# Designing a minibinder for an Armatimonadota DUF2262 protein

The target is a DUF2262 domain-containing protein from an Armatimonadota bacterium.

Target sequence: MRETRITDPVIGELKWEGDRWTGELRLSPRRKTEINISVPDDSEEVPDAARERFAWIMANEKRLRLAVAERMRGDVWSDDPEDTSLSAEQFAERIVAENIDLLAEPKSSEEGAIDFSMWYDDDMLFGGHVLISDFTKDGELLKVEVHG

Starting binder: MRLIKESGNQKVYEVEIEFEGKKLSVYIVATENPKGELSVKGYFLRDFRYFRNFRLRRSVLRYLYYNGFHFRVYRER

Predicted complex (target, then binder):
Amino acid sequence: MRETRITDPVIGELKWEGDRWTGELRLSPRRKTEINISVPDDSEEVPDAARERFAWIMANEKRLRLAVAERMRGDVWSDDPEDTSLSAEQFAERIVAENIDLLAEPKSSEEGAIDFSMWYDDDMLFGGHVLISDFTKDGELLKVEVHG
Amino acid sequence: MRLIKESGNQKVYEVEIEFEGKKLSVYIVATENPKGELSVKGYFLRDFRYFRNFRLRRSVLRYLYYNGFHFRVYRER
């Protein structure tokens, strides 16, 4: 069986994983970032909405990362003064996007409708876990959770 | 996803994930709170110890998040 791969005109190289499209990006010189694109039921087409969201995220990634930093910098799990005294900008430089989930449809939550999620490597600020950050379609940060 | 063991409020689910070109059976240990929400305690594999494999952990977390399981952790002190 042939594995399905495409070159999307907006997002680039994507691979079909049987239930979603996956790709790799370079948002930081330190590591690659995965992108995972959910599709509506019974579809293998990359949605136009996903292309639009991708382009928007690329143009706004620093702002999104700073929002996460402002929310979380006061709550680090370290007693090291270097970790507890980070400015938002310094915190944002420590975390690195490792995954972007583009949802096929907004997901309801107590905090609002989740349109996409940014997953950040925590640079050991939270015990070596991942920061899952949920955003609205307009880029408003709904919540950040430490997941393990 | 298949429930394979249940004892009180603890449940073990078998899931199949694709990792590095292989299909792996991963066993998710979870507890159910009174509201019916599942809290993941951990996971394991039978054949190998993929213990401390960061890329596998990320694949498991994606599966859990996408299927409504939240593997939330708290500060250790």

All structures and effects on binding are computed from modelled interfaces, not measured.

## Design 1

Problem: What does the loop mutation Val73Ala do to the starting binder?

Solution: Predicted binding is stronger, and this becomes the template, the best design so far, on which further mutations are made. The starting binder has no reliable placement. Now Ala73 nestles against target Trp77, His129 and Val146, forming a backbone hydrogen bond with Val146. The smaller side chain probably lets the backbones approach.

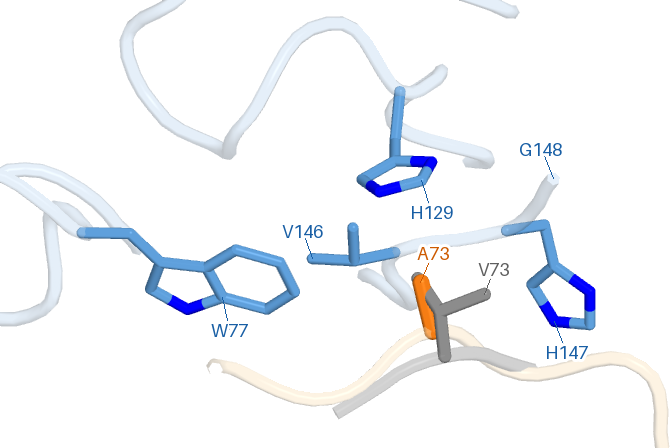
Val73Ala near target Trp77, His129 and Val146, with the old side chain gray, the new one orange and target residues blue. Only one of the repeated predictions is pictured each time, with dashes for its possible hydrogen bonds; the text goes by what most predictions agree on, which may be fewer bonds.

## Design 2

Problem: How does Tyr66Glu + Arg72Leu, in the helix and loop respectively, fare?

Solution: Predicted binding is much weaker, and the template stays. Docking becomes uncertain. Tyr66 hydrogen-bonded to target Asp101 and Ser117, while Arg72 formed a salt bridge with target Glu145. Glutamate might repel Asp101, but neither mutation is isolated.

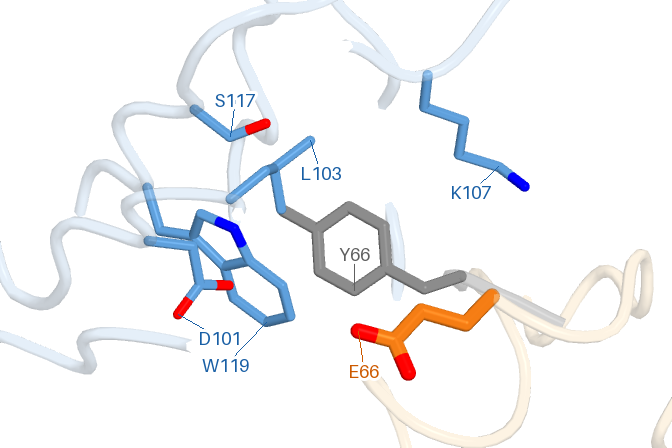
Tyr66Glu, overlaid on the template's pose, near target Asp101 and Ser117.

## Design 3

Problem: What follows from Leu61Tyr in the helix + Arg75Ala in the loop?

Solution: The modelled interface deteriorates sharply, so both are dropped. No dependable pose remains. Tyrosine may crowd the spot where Leu61 met target Trp119 and Gly148, and alanine cannot replace Arg75's salt bridge with target Asp79.

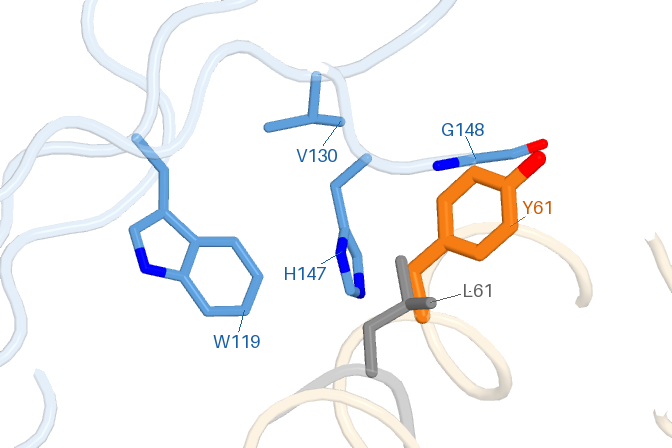
Leu61Tyr beside target Trp119 and Gly148.

## Design 4

Problem: What happens with Glu18Tyr + Arg62Leu + Arg72Gln, spanning strand, helix and loop?

Solution: Predicted binding is about the same, and the template stands. Leu62 still rests on target Trp119 but gives up salt bridges with Glu34 and Asp101. Gln72 loses the bridge to target Glu145, and Tyr18 adds contact with target Gly18. Relief from repulsion between binder Arg62 and target Arg20 may offset the losses.

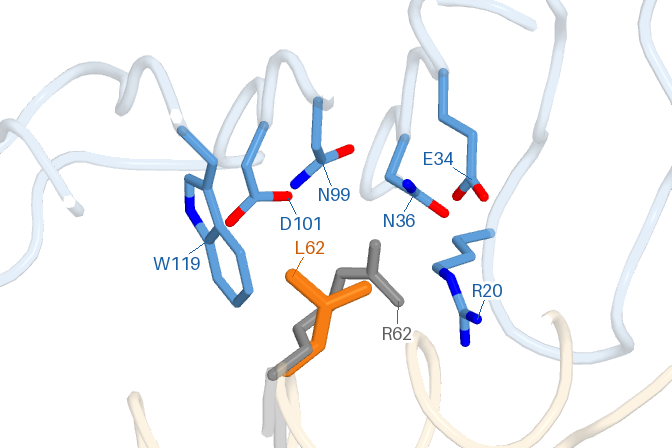
Arg62Leu among target Arg20, Glu34, Asp101 and Trp119.

## Design 5

Problem: How does the helix respond to Arg58Val + Tyr65Glu + Tyr66Arg?

Solution: Predicted binding is far weaker, and nothing is kept. The binder's placement becomes unreliable. The mutations remove Arg58's salt bridge with target Glu34, Tyr65's ring against target Ile132 and His147, and Tyr66's ring against target Asp101. Any of these losses could matter.

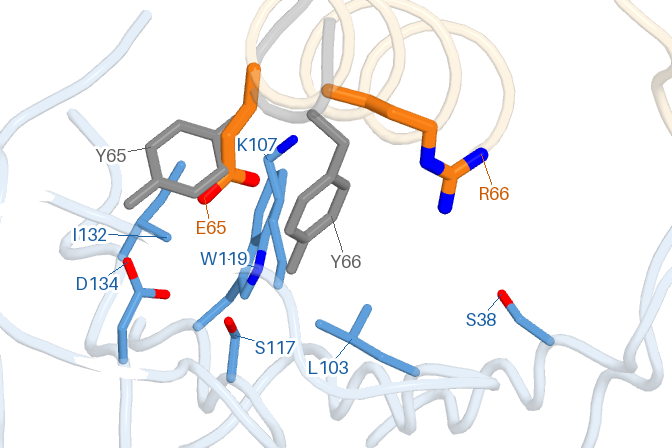
Tyr65Glu + Tyr66Arg, overlaid on the template's pose, near target Ser117, Ile132 and Asp134.

## Design 6

Problem: What is the effect of Arg58Ile + Arg62Thr in the helix + Arg75Gln in the loop?

Solution: The modelled interface deteriorates greatly, leaving the template in place. No convincing pose emerges. These arginines paired with target Glu34, Asp101 and Asp79, so neutralizing them together plausibly removes too much attraction to an acidic surface.

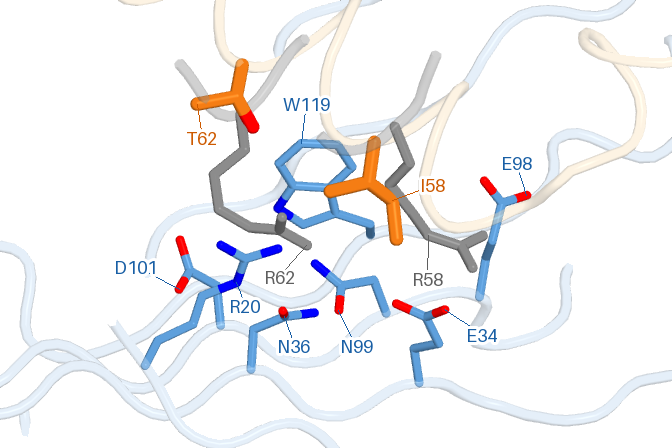
Arg58Ile + Arg62Thr near target Glu34, Asn99 and Asp101.

## Design 7

Problem: What does Phe54Tyr do in the helix?

Solution: Predicted binding is essentially unchanged, and the mutation is not kept. Phe54 has no persistent target contact and Tyr54 only grazes target Arg31, so the added hydroxyl apparently contributes little.

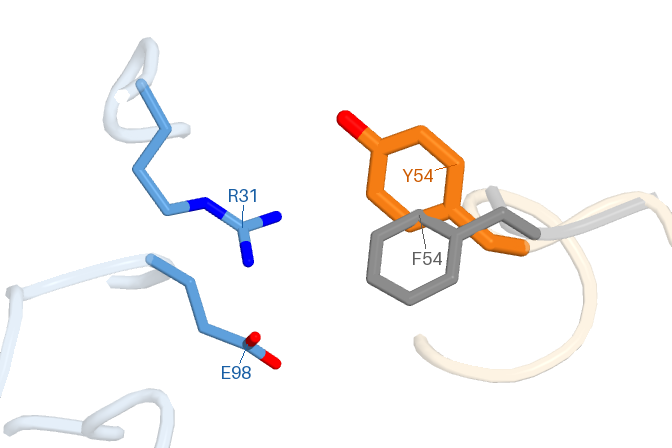
Phe54Tyr near target Arg31 and Glu98.

## Design 8

Problem: How does the loop take Ala73Val + Arg75Lys?

Solution: Predicted binding is weaker, so the template is retained. With valine back, docking is as uncertain as at the start, consistent with limited room beside target Trp77 and Val146. Lysine preserves the charge that paired with target Asp79, but its own effect cannot be separated.

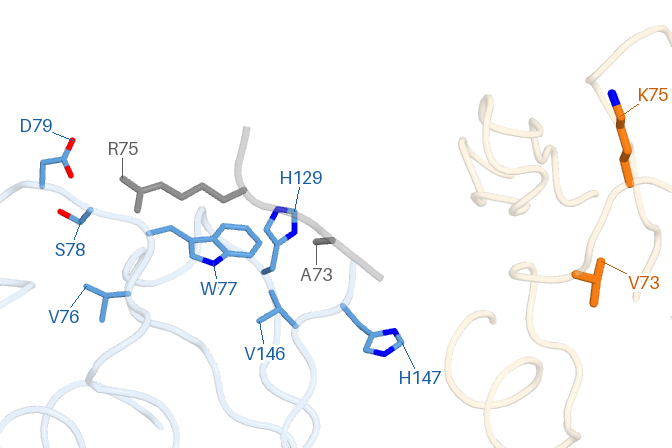
Ala73Val + Arg75Lys, overlaid on the template's pose, near target Trp77, Asp79 and Val146.

## Design 9

Problem: What comes of Glu18Met in a strand + Leu61Pro in the helix?

Solution: The modelled interface deteriorates badly, and both are discarded. The binder finds no settled position. Glu18 touched only target Asp19. Proline is the likelier cause, since it can distort the helix where Leu61 lay against target Trp119.

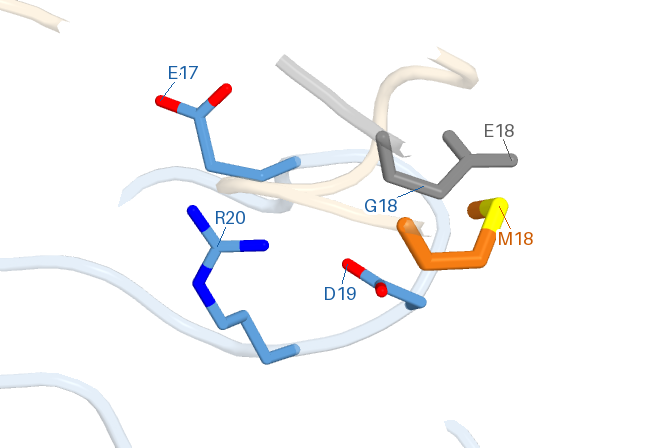
Glu18Met, overlaid on the template's pose, near target Asp19 and Arg20.

## Design 10

Problem: How does Ser59Ala in the helix + Arg72Leu in the loop compare?

Solution: Predicted binding is much stronger, making this the new template. Leu72 still lies against target Glu145 and His147, without the salt bridge. Ser59 brushed target Arg20, whereas Ala59 makes no lasting contact and may stabilize the helix.

The binder shifts: its Arg58 trades target Glu34 for a salt bridge with Asp121 and a hydrogen bond to the His129 backbone. Neither mutation earns sole credit, but leucine's acceptance here casts suspicion on Tyr66Glu in Design 2.

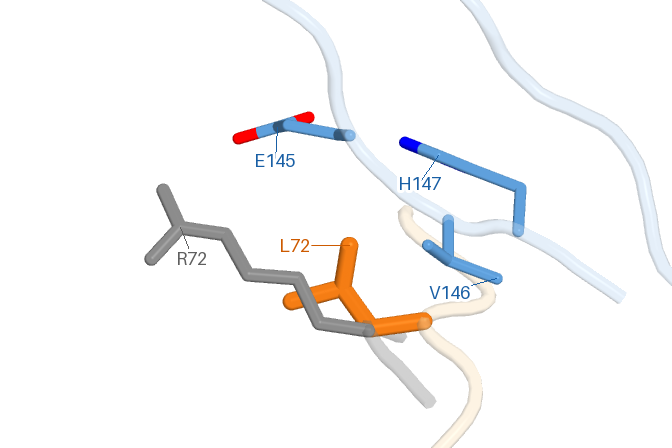
Arg72Leu beside target Glu145 and His147.

## Design 11

Problem: What does Arg62Lys alone do in the helix?

Solution: Predicted binding is far weaker, and arginine stays. Lysine keeps the salt bridge with target Glu34 but loses Glu98 and Trp119. Farther away, binder Ala73 loses target Trp77 and His147, and binder Arg75 loses Asp79. Arginine's broader, longer side chain may help seat this particular template.

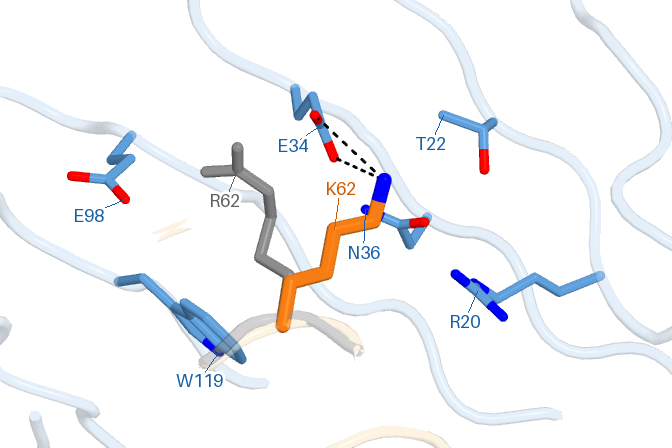
Arg62Lys among target Glu34, Glu98 and Trp119.

## Design 12

Problem: What happens when the helix carries Phe54Pro?

Solution: The modelled interface deteriorates markedly, and the template holds. Phe54 only skimmed target Asp121 and Gly128, so proline probably acts through the backbone. The pose moves: binder Arg57 loses its hydrogen bond to target Gly148, and binder Arg58 leaves Asp121 and His129 for Glu34.

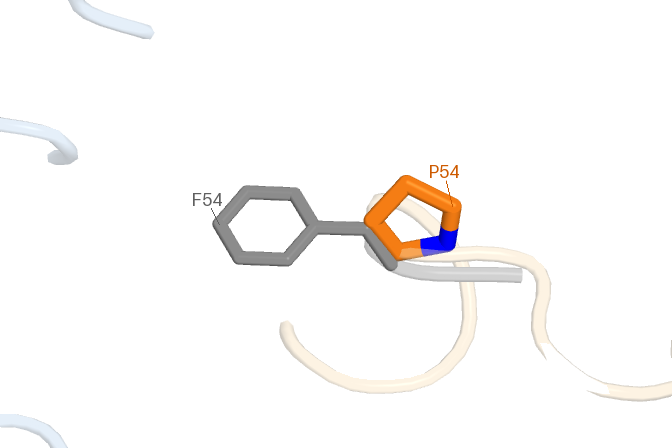
Phe54Pro, with the old binder overlaid on the new pose and no target residue near enough to draw.

## Design 13

Problem: How does Leu61His in the helix + Ala73Met + Arg75Ile in the loop perform?

Solution: Predicted binding is much weaker, and none is adopted. No trustworthy pose is found. Histidine brings polarity to target Trp119 and Val130, methionine may overfill the space beside target Val146, and isoleucine cannot pair with target Asp79. Their contributions remain entangled.

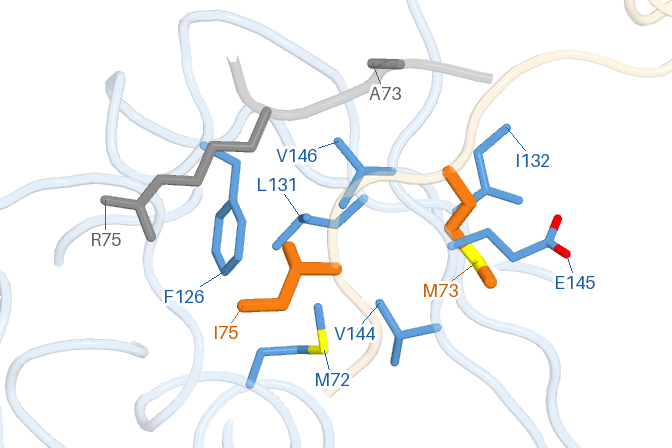
Ala73Met + Arg75Ile, overlaid on the template's pose, near target Met72, Val144 and Val146.

## Design 14

Problem: What does Ala73Gln alone do in the loop?

Solution: The modelled interface deteriorates severely, so alanine remains. This mutation suffices to make docking uncertain. Ala73 sat among target Trp77, His129, Val146 and His147, where a longer side chain likely obstructs the backbone pairing with Val146.

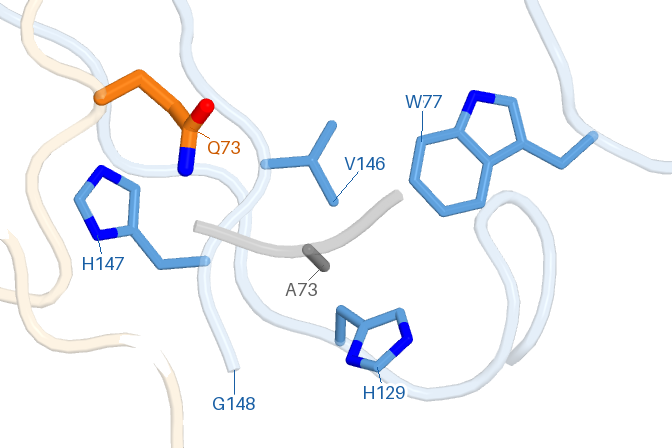
Ala73Gln among target Trp77, His129, Val146 and His147.

## Design 15

Problem: What results from Phe54Tyr + Arg62Lys in the helix + Arg75Pro in the loop?

Solution: Predicted binding holds roughly level, and the template continues. Lys62 again loses target Glu98 and Trp119, while Pro75 keeps target Trp77 but loses Asp79. Tyr54 now hydrogen-bonds to target Arg31 and Asp121, which may compensate. The cost of Lys62 evidently depends on its companions.

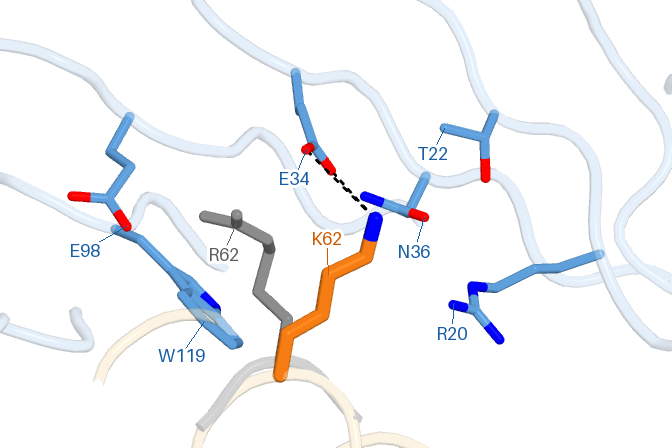
Arg62Lys near target Arg20 and Glu34.

## Design 16

Problem: How does Arg57Ile in the helix + Phe71His + Arg75Tyr in the loop fare?

Solution: Predicted binding is far weaker, and the template is unchanged. Ile57 and His71 both lose their predecessors' hydrogen bonds to target Gly148. The loop slides, with Tyr75 meeting target Met72, Asp75 and Val146, while binder Leu61 and Tyr65 lose Val130 and Ile132, respectively. The new contacts apparently cannot replace the old arrangement.

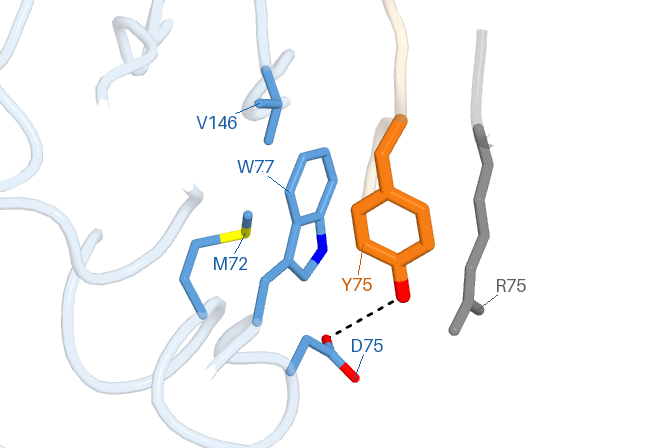
Arg75Tyr near target Met72, Asp75 and Val146, with the old binder overlaid on the new pose.

## Design 17

Problem: What follows from Phe54Arg + Leu61Val in the helix + Tyr74Arg in the loop?

Solution: The modelled interface improves, and all three enter the template. Arg54 gains a hydrogen bond to the backbone of target Gly128. Val61 lets go of target Val130 but keeps Trp119, His147 and Gly148, and binder Ala73 now reaches Gly148 too. Like tyrosine before it, Arg74 hardly meets target Trp77. Added positive charge or closer seating may help, though no mutation is isolated.

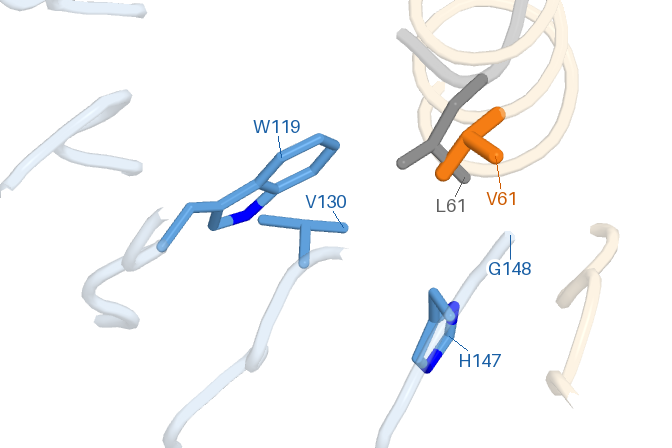
Leu61Val among target Trp119, Val130, His147 and Gly148.

## Design 18

Problem: What does Arg62His in the helix + Ala73Tyr + Arg75Val in the loop do?

Solution: Predicted binding is much weaker, so the template stays. His62 retains only a hydrogen bond to target Glu34, losing salt bridges with Glu17 and Glu34. Val75 takes over the backbone pairing with target Val146, and binder Phe71 loses Gly148. Bulky Tyr73 plausibly pushes the loop out of register.

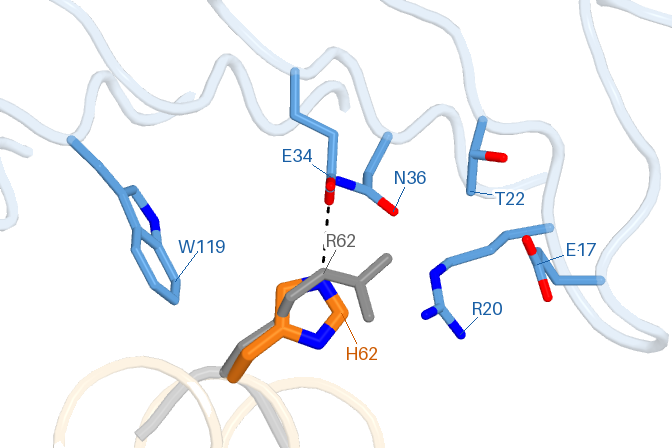
Arg62His near target Glu17, Glu34 and Trp119.

## What this target wants

Design 17 is best overall, with a confidently modelled interface and far stronger predicted binding than the start. It carries Phe54Arg + Ser59Ala + Leu61Val + Arg72Leu + Val73Ala + Tyr74Arg.

Final binder: MRLIKESGNQKVYEVEIEFEGKKLSVYIVATENPKGELSVKGYFLRDFRYFRNRRLRRAVVRYLYYNGFHFLARRER

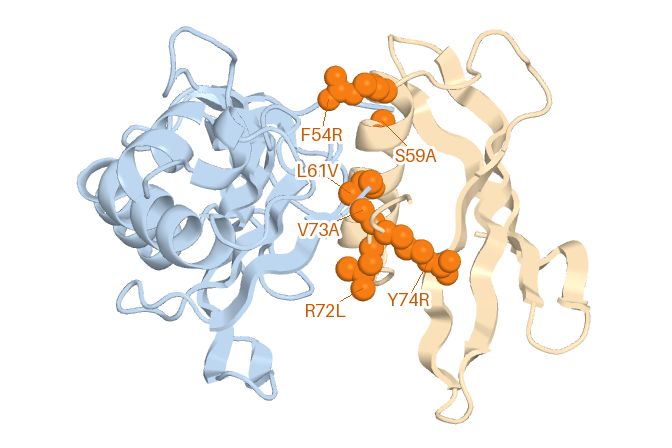
The final complex, with the target pale blue, the binder pale orange and side chains that differ from the start as orange spheres.

In the binder's loop, the predictions favor a small residue at 73, where alanine fits beside target Trp77 and pairs its backbone with Val146. Phe71 makes a similar pairing with target Gly148, and Leu72 covers target Glu145 and His147 without needing a charge. Arg75 reaches target Asp79, although that bridge is not always required.

Along the helix, they favor arginines: 54 and 57 bond to the backbone of target Gly128 and Gly148, 58 pairs with Glu98 and Asp121, and 62 with Glu17 and Glu34. A modest aliphatic residue at 61 suits target Trp119, while tyrosines at 65 and 66 combine ring contacts with hydrogen bonds to target Asp101. Many of these preferences rest on combined mutations.

The predictions argue against larger side chains at 73, proline at 54 or 61, rings at 61, charged replacements for Tyr65 and Tyr66, lysine alone at 62, and neutralizing Arg58, Arg62 and Arg75 together.